# Substitutions in a nanobody against a GNAT family acetyltransferase

Target, an acetyltransferase (GNAT) family protein: MTTTRGEDGNRDKSKGSGRGDGYAIDTDPGRLDVGLVHHWLSTDAFWALGRSRATVERSIGGSLNFGVYGPDGGQVAYARVVTDRATFAWLCDVYVAPAHRGRGLGARLATAVRDHLAPYELKRTMLATVDAHELYAKVGFVPVPDPELLMILSSER

Starting nanobody, numbered sequentially along the chain: QVQLQESGGGLVQAGGSLRLSCAASGSIKRIYQMGWYRQAPGKEREFVATITSSGRIVYADSVKGRFTISRDNAKNTVYLQMNSLKPEDTAVYYCAVLAYLRGKKYGAIRYWGQGTQVTVSS

Modelled complex:
Amino acid sequence: MTTTRGEDGNRDKSKGSGRGDGYAIDTDPGRLDVGLVHHWLSTDAFWALGRSRATVERSIGGSLNFGVYGPDGGQVAYARVVTDRATFAWLCDVYVAPAHRGRGLGARLATAVRDHLAPYELKRTMLATVDAHELYAKVGFVPVPDPELLMILSSER
Amino acid sequence: QVQLQESGGGLVQAGGSLRLSCAASGSIKRIYQMGWYRQAPGKEREFVATITSSGRIVYADSVKGRFTISRDNAKNTVYLQMNSLKPEDTAVYYCAVLAYLRGKKYGAIRYWGQGTQVTVSS
Repeated sequence: MTTTRGEDGNRDKSKGSGRGDGYAIDTDPGRLDVGLVHHWLSTDAFWALGRSRATVERSIGGSLNFGVYGPDGGQVAYARVVTDRATFAWLCDVYVAPAHRGRGLGARLATAVRDHLAPYELKRTMLATVDAHELYAKVGFVPVPDPELLMILSSER
Repeated sequence: QVQLQESGGGLVQAGGSLRLSCAASGSIKRIYQMGWYRQAPGKEREFVATITSSGRIVYADSVKGRFTISRDNAKNTVYLQMNSLKPEDTAVYYCAVLAYLRGKKYGAIRYWGQGTQVTVSS
């Protein structure tokens, strides 16, 4: 399940590609602040509350990771993509730090994900969202035309 | 529009119990998640316990075994039974509800209660 915690993007209608605003997006996993990402997801992302540090580290290791870094170099947002870089991708764990919300960073991050994946010509890039449909629609995501094609096996007993 | 009515906070001695409740009302189509968060002075707000419409429950490590979350779907009400209270549990407790609204095609909205003070004296 993917949604942008704190990307209440409707509050900030500016397009996120402002030059010289000091934010940078980077896929180098060595740059990630793993402790911060764990803190955000486990304590503030409603879809990931209680997620262990070990689970976060494992998920990072199996994914393409995007960090957003502010003017001081500190990490301010995160997104994770599960992909074989050949047939599909799943975008998840999109999170923008509270102090940096309302600036279009969620949409800018999702756009960066889309553009990064474009050369792979994936058959589909998917996500699930509870509260961020308008954000992802701006990037080009649409509801699945035939949602009955999606099935879930849940371990939440 | 959604309104949250919280109750049950107060002052209690260490080792005691309190039960918080929060009723959601308004133009609700469906509630996706309900839960409790808390904020002590000078600290970030932290989750305490959440329950989804499917019944999935998550507790913060600091409260496992002492707190129990439950909900009454017919009343759109969530409860937090807090047992074996410690001074460290002292905080303002906030109800949070993530709900789909009538008349809105997509997207749930998160609503917060006004907060209720829980004070645990030693």

All structures and effects on binding here were computed, so they are plausible estimates and not measurements.

## Design 1

Following substitution of leucine in place of Tyr32, phenylalanine in place of Gln33, methionine in place of Leu98 and histidine in place of Tyr106, predicted binding was reduced. Leu32 kept target Val130 but lost Phe46, and Phe33 traded a hydrogen bond to the Phe46 backbone for packing. Met98 preserved the old contacts, whereas His106 left target His133 and Pro143. The smaller replacements for both tyrosines may have lacked reach. The starting sequence remained the working design.

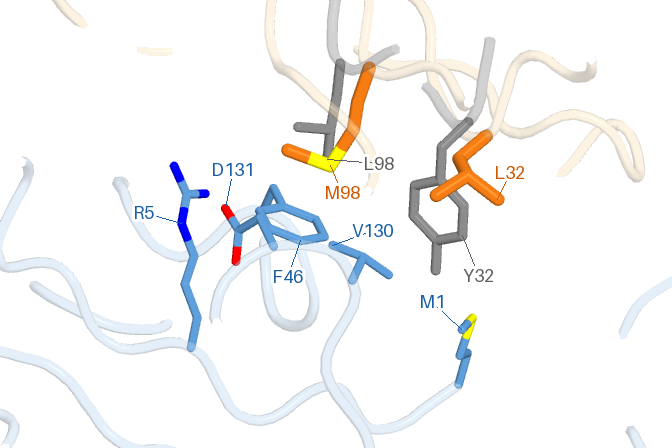
Met98 and Leu32 near target Phe46 and Val130, with old side chains gray, new ones orange and target residues blue. Dashes in these pictures mark polar contacts in a single prediction; some don't hold up in repeat predictions, and the text doesn't count them.

## Design 2

With tryptophan in place of Thr50, methionine in place of Tyr100 and histidine in place of Ala108, the predicted verdict was severe impairment. No reliable pose emerged, and the substitutions were dropped. Thr50 had rested against target Leu49, Tyr100 had grazed Val130, and Ala108 had both packed against Val130 and formed a backbone-to-backbone hydrogen bond with it. Added bulk at 50 or 108 may have crowded these contacts.

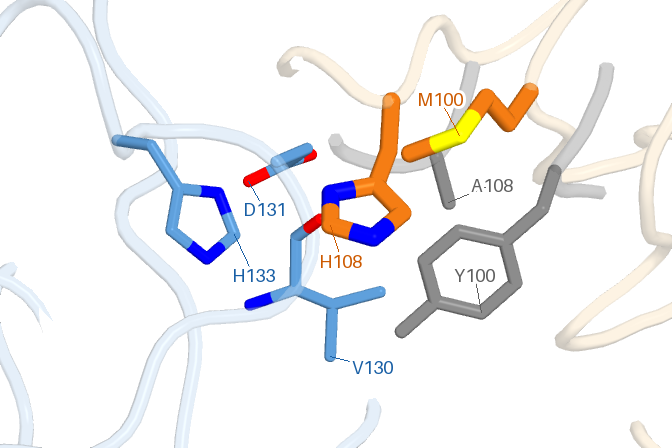
His108 and Met100 with target Val130, Asp131 and His133.

## Design 3

Predicted binding after introducing isoleucine in place of Leu98 and phenylalanine in place of Tyr100 improved. Both residues lay in CDR3. Ile98 kept target Phe46 but gave up Val130, which Phe100 only brushed, as the tyrosine had. Removing a hydroxyl might have suited this nonpolar patch, but the contacts did not explain the gain. This became the working design.

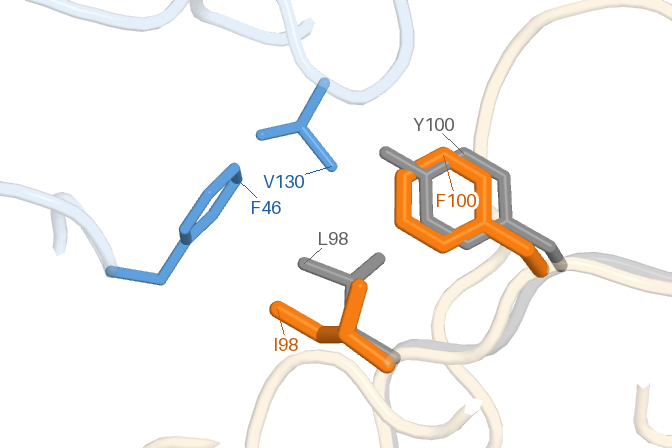
Ile98 and Phe100 with target Phe46 and Val130.

## Design 4

Relative to the working design, threonine in place of Ile57, alanine in place of Arg102 and histidine in place of Arg110 were predicted to bind better. Positions 57 and 102 had no lasting target contact before or after. Arg110 had packed against target Phe46, while His110 did so too and added packing and a hydrogen bond with Asp131. Its compact ring, both flat and polar, plausibly suited an aromatic and an acidic neighbour. All three substitutions were carried forward.

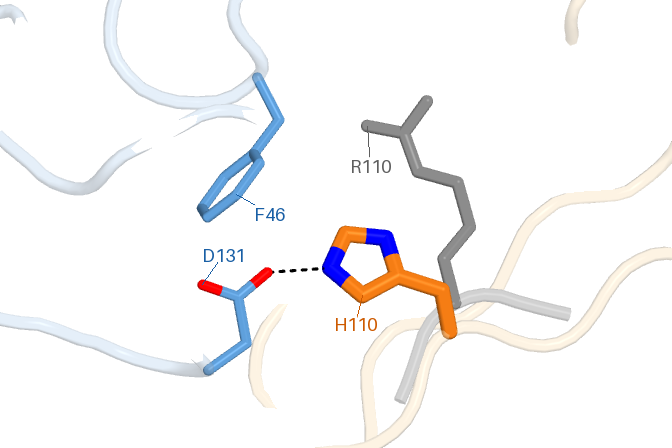
His110 with target Phe46 and Asp131.

## Design 5

Following asparagine in place of Arg56, isoleucine in place of Val58 and serine in place of Gly107, modelled binding was greatly reduced. Asn56 gained packing against target Glu156, Ser107 hydrogen-bonded to His133, which the glycine had only skimmed, and Phe100 settled onto Val130. However, Ile58 loosened the valine's contact with target Leu49. That loss, or reduced CDR3 flexibility without glycine, may have outweighed the additions. The working design stood.

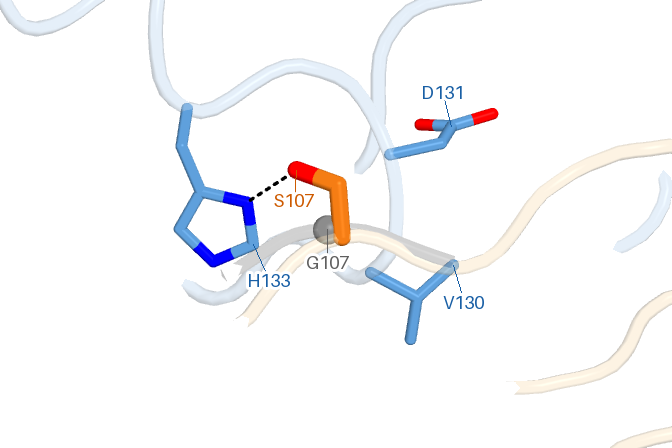
Ser107 with target Val130, Asp131 and His133.

## Design 6

When isoleucine in place of Gln33 and glutamine in place of Thr57 were introduced, the computed verdict was impairment. Position 57 stayed off the target. In CDR1, Ile33 packed against target Phe46, but its hydrocarbon side chain could not supply the glutamine's hydrogen bond to that backbone. This was the likeliest cost, even though Phe100 gained contact with target Val130. Neither substitution was kept.

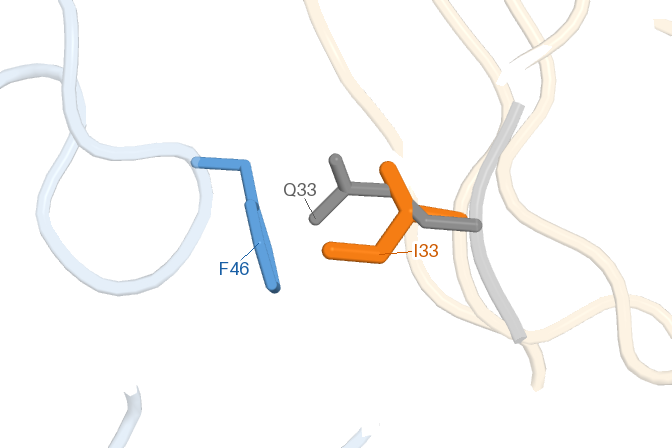
Ile33 beside target Phe46.

## Design 7

Expected binding with phenylalanine in place of both Tyr32 and Gln33, leucine in place of Ala102 and arginine in place of His110 deteriorated sharply. The complex could not be modelled with confidence, so the new contacts were unknown. Three of the replaced residues had engaged target Phe46, and His110 had also bonded to Asp131. Disturbing that cluster all at once may have been too much, and the design was set aside.

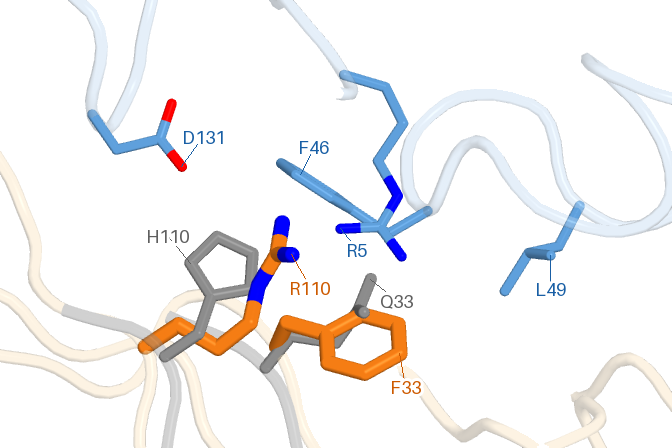
Arg110 and Phe33 with target Arg5, Phe46, Leu49 and Asp131.

## Design 8

Against the working design, tryptophan in place of Tyr32, phenylalanine in place of Gln33, valine in place of Gly107 and tyrosine in place of His110 were predicted to bind far worse. Again there was no trustworthy pose. Every substitution added bulk around target Phe46, Val130 or Asp131, suggesting crowding, though no single residue could be blamed. None was retained.

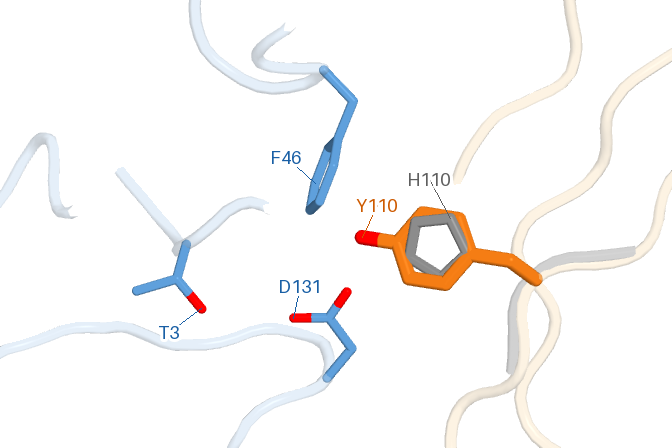
Tyr110, laid onto the earlier design's pose, with target Thr3, Phe46 and Asp131.

## Design 9

Following serine in place of Lys29, arginine in place of Thr52, aspartate in place of Ser54 and glutamate in place of Ile109, predicted binding was enhanced. Positions 29, 54 and 109 remained without stable target contacts. Unlike the short threonine, Arg52 reached from CDR2 to hydrogen-bond with the backbone of target Trp47. Phe100 also packed against Val130, while Gln33 lost its bond to Phe46. The new contacts plausibly outweighed that loss, and this became the working design.

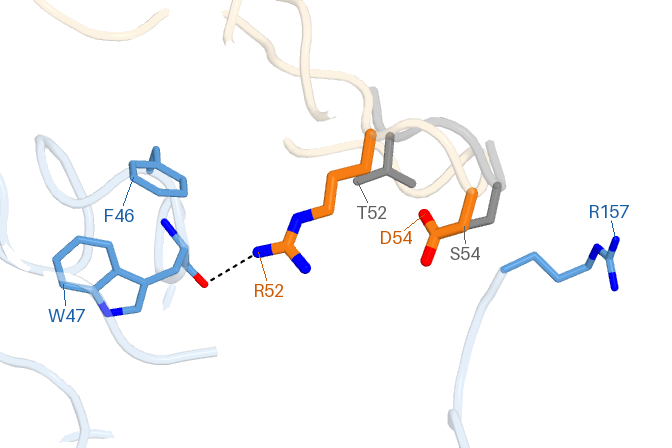
Asp54 and Arg52 with target Phe46, Trp47 and Arg157.

## Design 10

With alanine in place of Arg56, isoleucine in place of Phe100 and glutamine in place of Tyr106, the modelled verdict was marked impairment. Ala56 lost glancing contacts with target Glu156 and Arg157, Ile100 lost Val130, and Gln106 held His133 but not Pro143. The two CDR3 aromatic rings had probably covered surface that their replacements could not. The working design was unchanged.

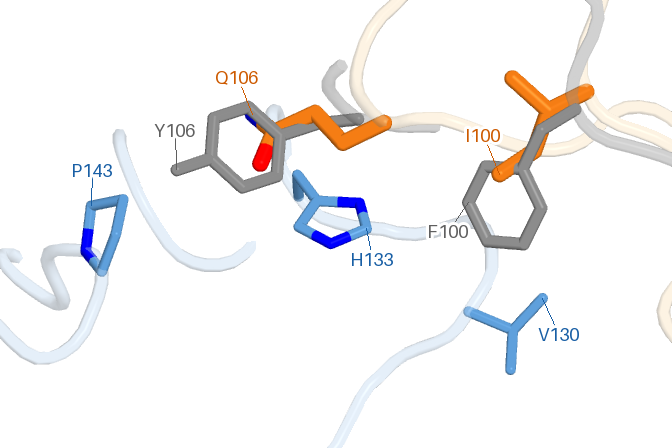
Gln106 and Ile100 with target Val130, His133 and Pro143.

## Design 11

Computed binding after asparagine in place of Asp54, isoleucine in place of Thr57, proline in place of Leu101 and arginine in place of His110 deteriorated. Asn54 grazed target Arg157, positions 57 and 101 stayed clear, and Arg52 gained a bond to the Phe46 backbone. His110 had by now been hydrogen-bonding to both target Arg5 and Asp131. Arg110 kept Phe46 but lost both bonds and put positive charge beside Arg5, a likely penalty. The design was discarded.

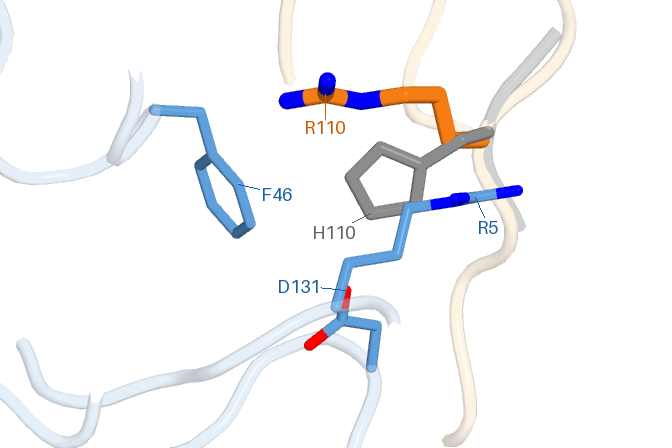
Arg110 with target Arg5, Phe46 and Asp131.

## Design 12

Relative to the working design, phenylalanine in place of both Tyr32 and Arg52, tryptophan in place of Thr50 and tyrosine in place of Phe100 were expected to bind much worse. Phe32 lost target Met1 and Phe46, keeping only Val130. Phe52 packed against Trp47 and Leu49 but could not hydrogen-bond. Trp50 and Tyr100 kept their predecessors' partners, while the binder's framework Phe47 left target Thr43. The larger CDR2 rings may have shifted the fit, and nothing was carried forward.

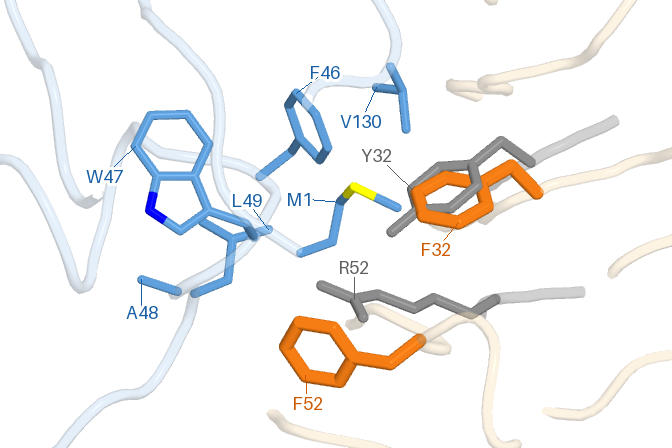
Phe32 and Phe52 with target Met1, Phe46, Trp47, Leu49 and Val130.

## Design 13

Following arginine in place of Ile98 and serine in place of Tyr106, predicted binding fell steeply. Arg98 kept target Phe46 and formed a salt bridge with Asp131, and Gln33 regained its backbone bond. However, His110 lost its Phe46 packing and Asp131 bond, perhaps displaced by the arginine. Ser106 lost target His133 and Pro143, and Phe100 left Val130. The salt bridge apparently could not repay these losses, so the working design stood.

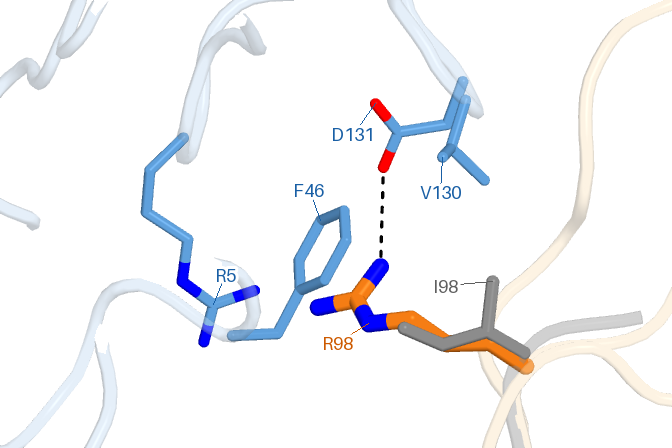
Arg98 with target Arg5, Phe46, Val130 and Asp131.

## Design 14

When lysine in place of Ser29, threonine in place of Glu109 and arginine in place of His110 were introduced, the predicted verdict was strong impairment. Positions 29 and 109 still made no persistent contact. Arg110 merely brushed target Asp44 and Phe46, giving up the histidine's bonds to Arg5 and Asp131. Gln33 recovered its bond, but Phe100 lost target Val130. The result again pointed to histidine at 110, which was retained along with Ser29 and Glu109.

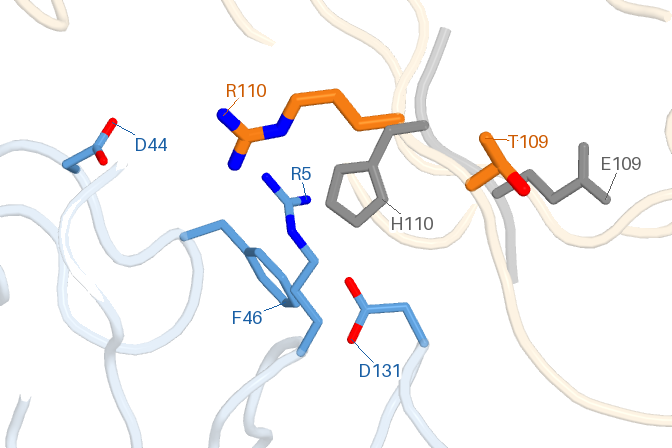
Arg110 and Thr109 with target Arg5, Asp44, Phe46 and Asp131.

## Design 15

Modelled binding with serine in place of Arg52, aspartate in place of Gly55 and isoleucine in place of Arg56 declined. Ser52, presumably too short, lost the bond to target Trp47. Asp55 stayed off the target, and Ile56 grazed Glu156 but no longer Arg157. The binder's Phe47 also left target Thr43, and the return of the Gln33 bond evidently did not compensate. These substitutions were dropped.

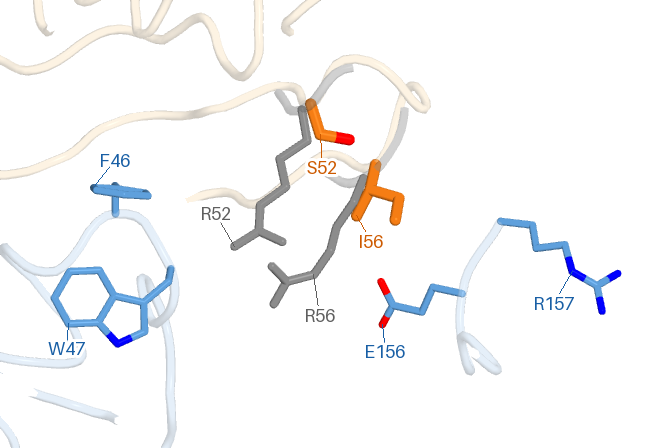
Ile56 and Ser52 with target Phe46, Trp47, Glu156 and Arg157.

## Design 16

Compared with the working design, aspartate in place of Arg52, proline in place of Leu101, alanine in place of Glu109 and arginine in place of His110 were predicted to bind far worse. No dependable pose was found. Positions 101 and 109 had lacked steady contacts, so removing the residues that bonded to target Trp47, Arg5 and Asp131 was the more evident explanation, though proline could also have distorted CDR3. The working design stayed.

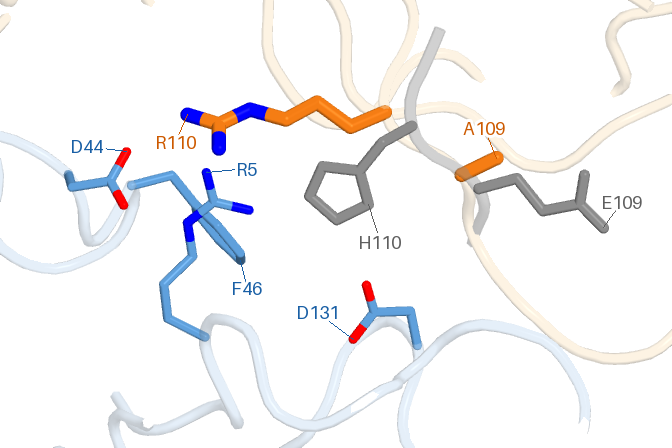
Arg110 and Ala109 with target Arg5, Asp44, Phe46 and Asp131.

## The resulting design and the target's preferences

Design 9 was best overall, combining the substitutions of designs 3, 4 and 9. It was predicted to bind far better than the start, with moderate confidence in its interface.

Final sequence: QVQLQESGGGLVQAGGSLRLSCAASGSISRIYQMGWYRQAPGKEREFVATIRSDGRTVYADSVKGRFTISRDNAKNTVYLQMNSLKPEDTAVYYCAVIAFLAGKKYGAEHYWGQGTQVTVSS

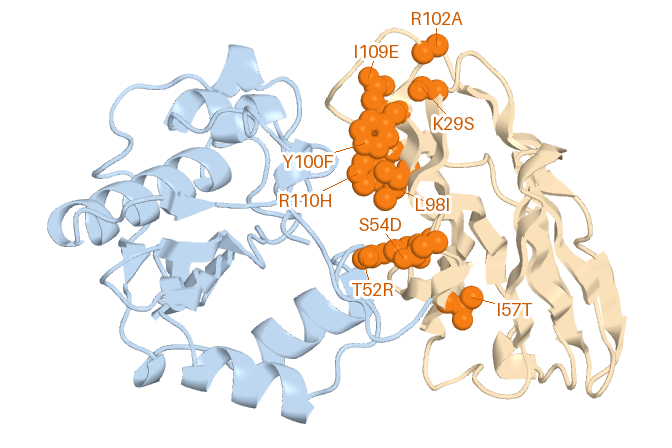
The whole final complex, with the target pale blue, the binder pale orange and side chains that differ from the start as orange spheres.

The predictions favored nonpolar and aromatic cover over target Phe46 and Val130, supplied by the binder's Tyr32, Ile98 and Phe100, with a small Ala108 pairing its backbone with Val130. Tyr106 spanned target His133 and Pro143. The binder's Phe47, Thr50 and Val58 enclosed target Leu49, with Phe47 also reaching Thr43. Among polar contacts, the predictions favored a long hydrogen-bond donor at 52 for the target Trp47 backbone, and histidine at 110 between target Arg5, Phe46 and Asp131.

They disfavored designs with smaller residues at 106, added bulk at 50, 107 or 108, nonpolar residues at 33, replacements for Tyr32 or Arg52, or arginine at 98 or 110. Because substitutions always came in groups, these preferences were inferences. A new hydrogen bond or salt bridge did not ensure better predicted binding when existing contacts were lost with it.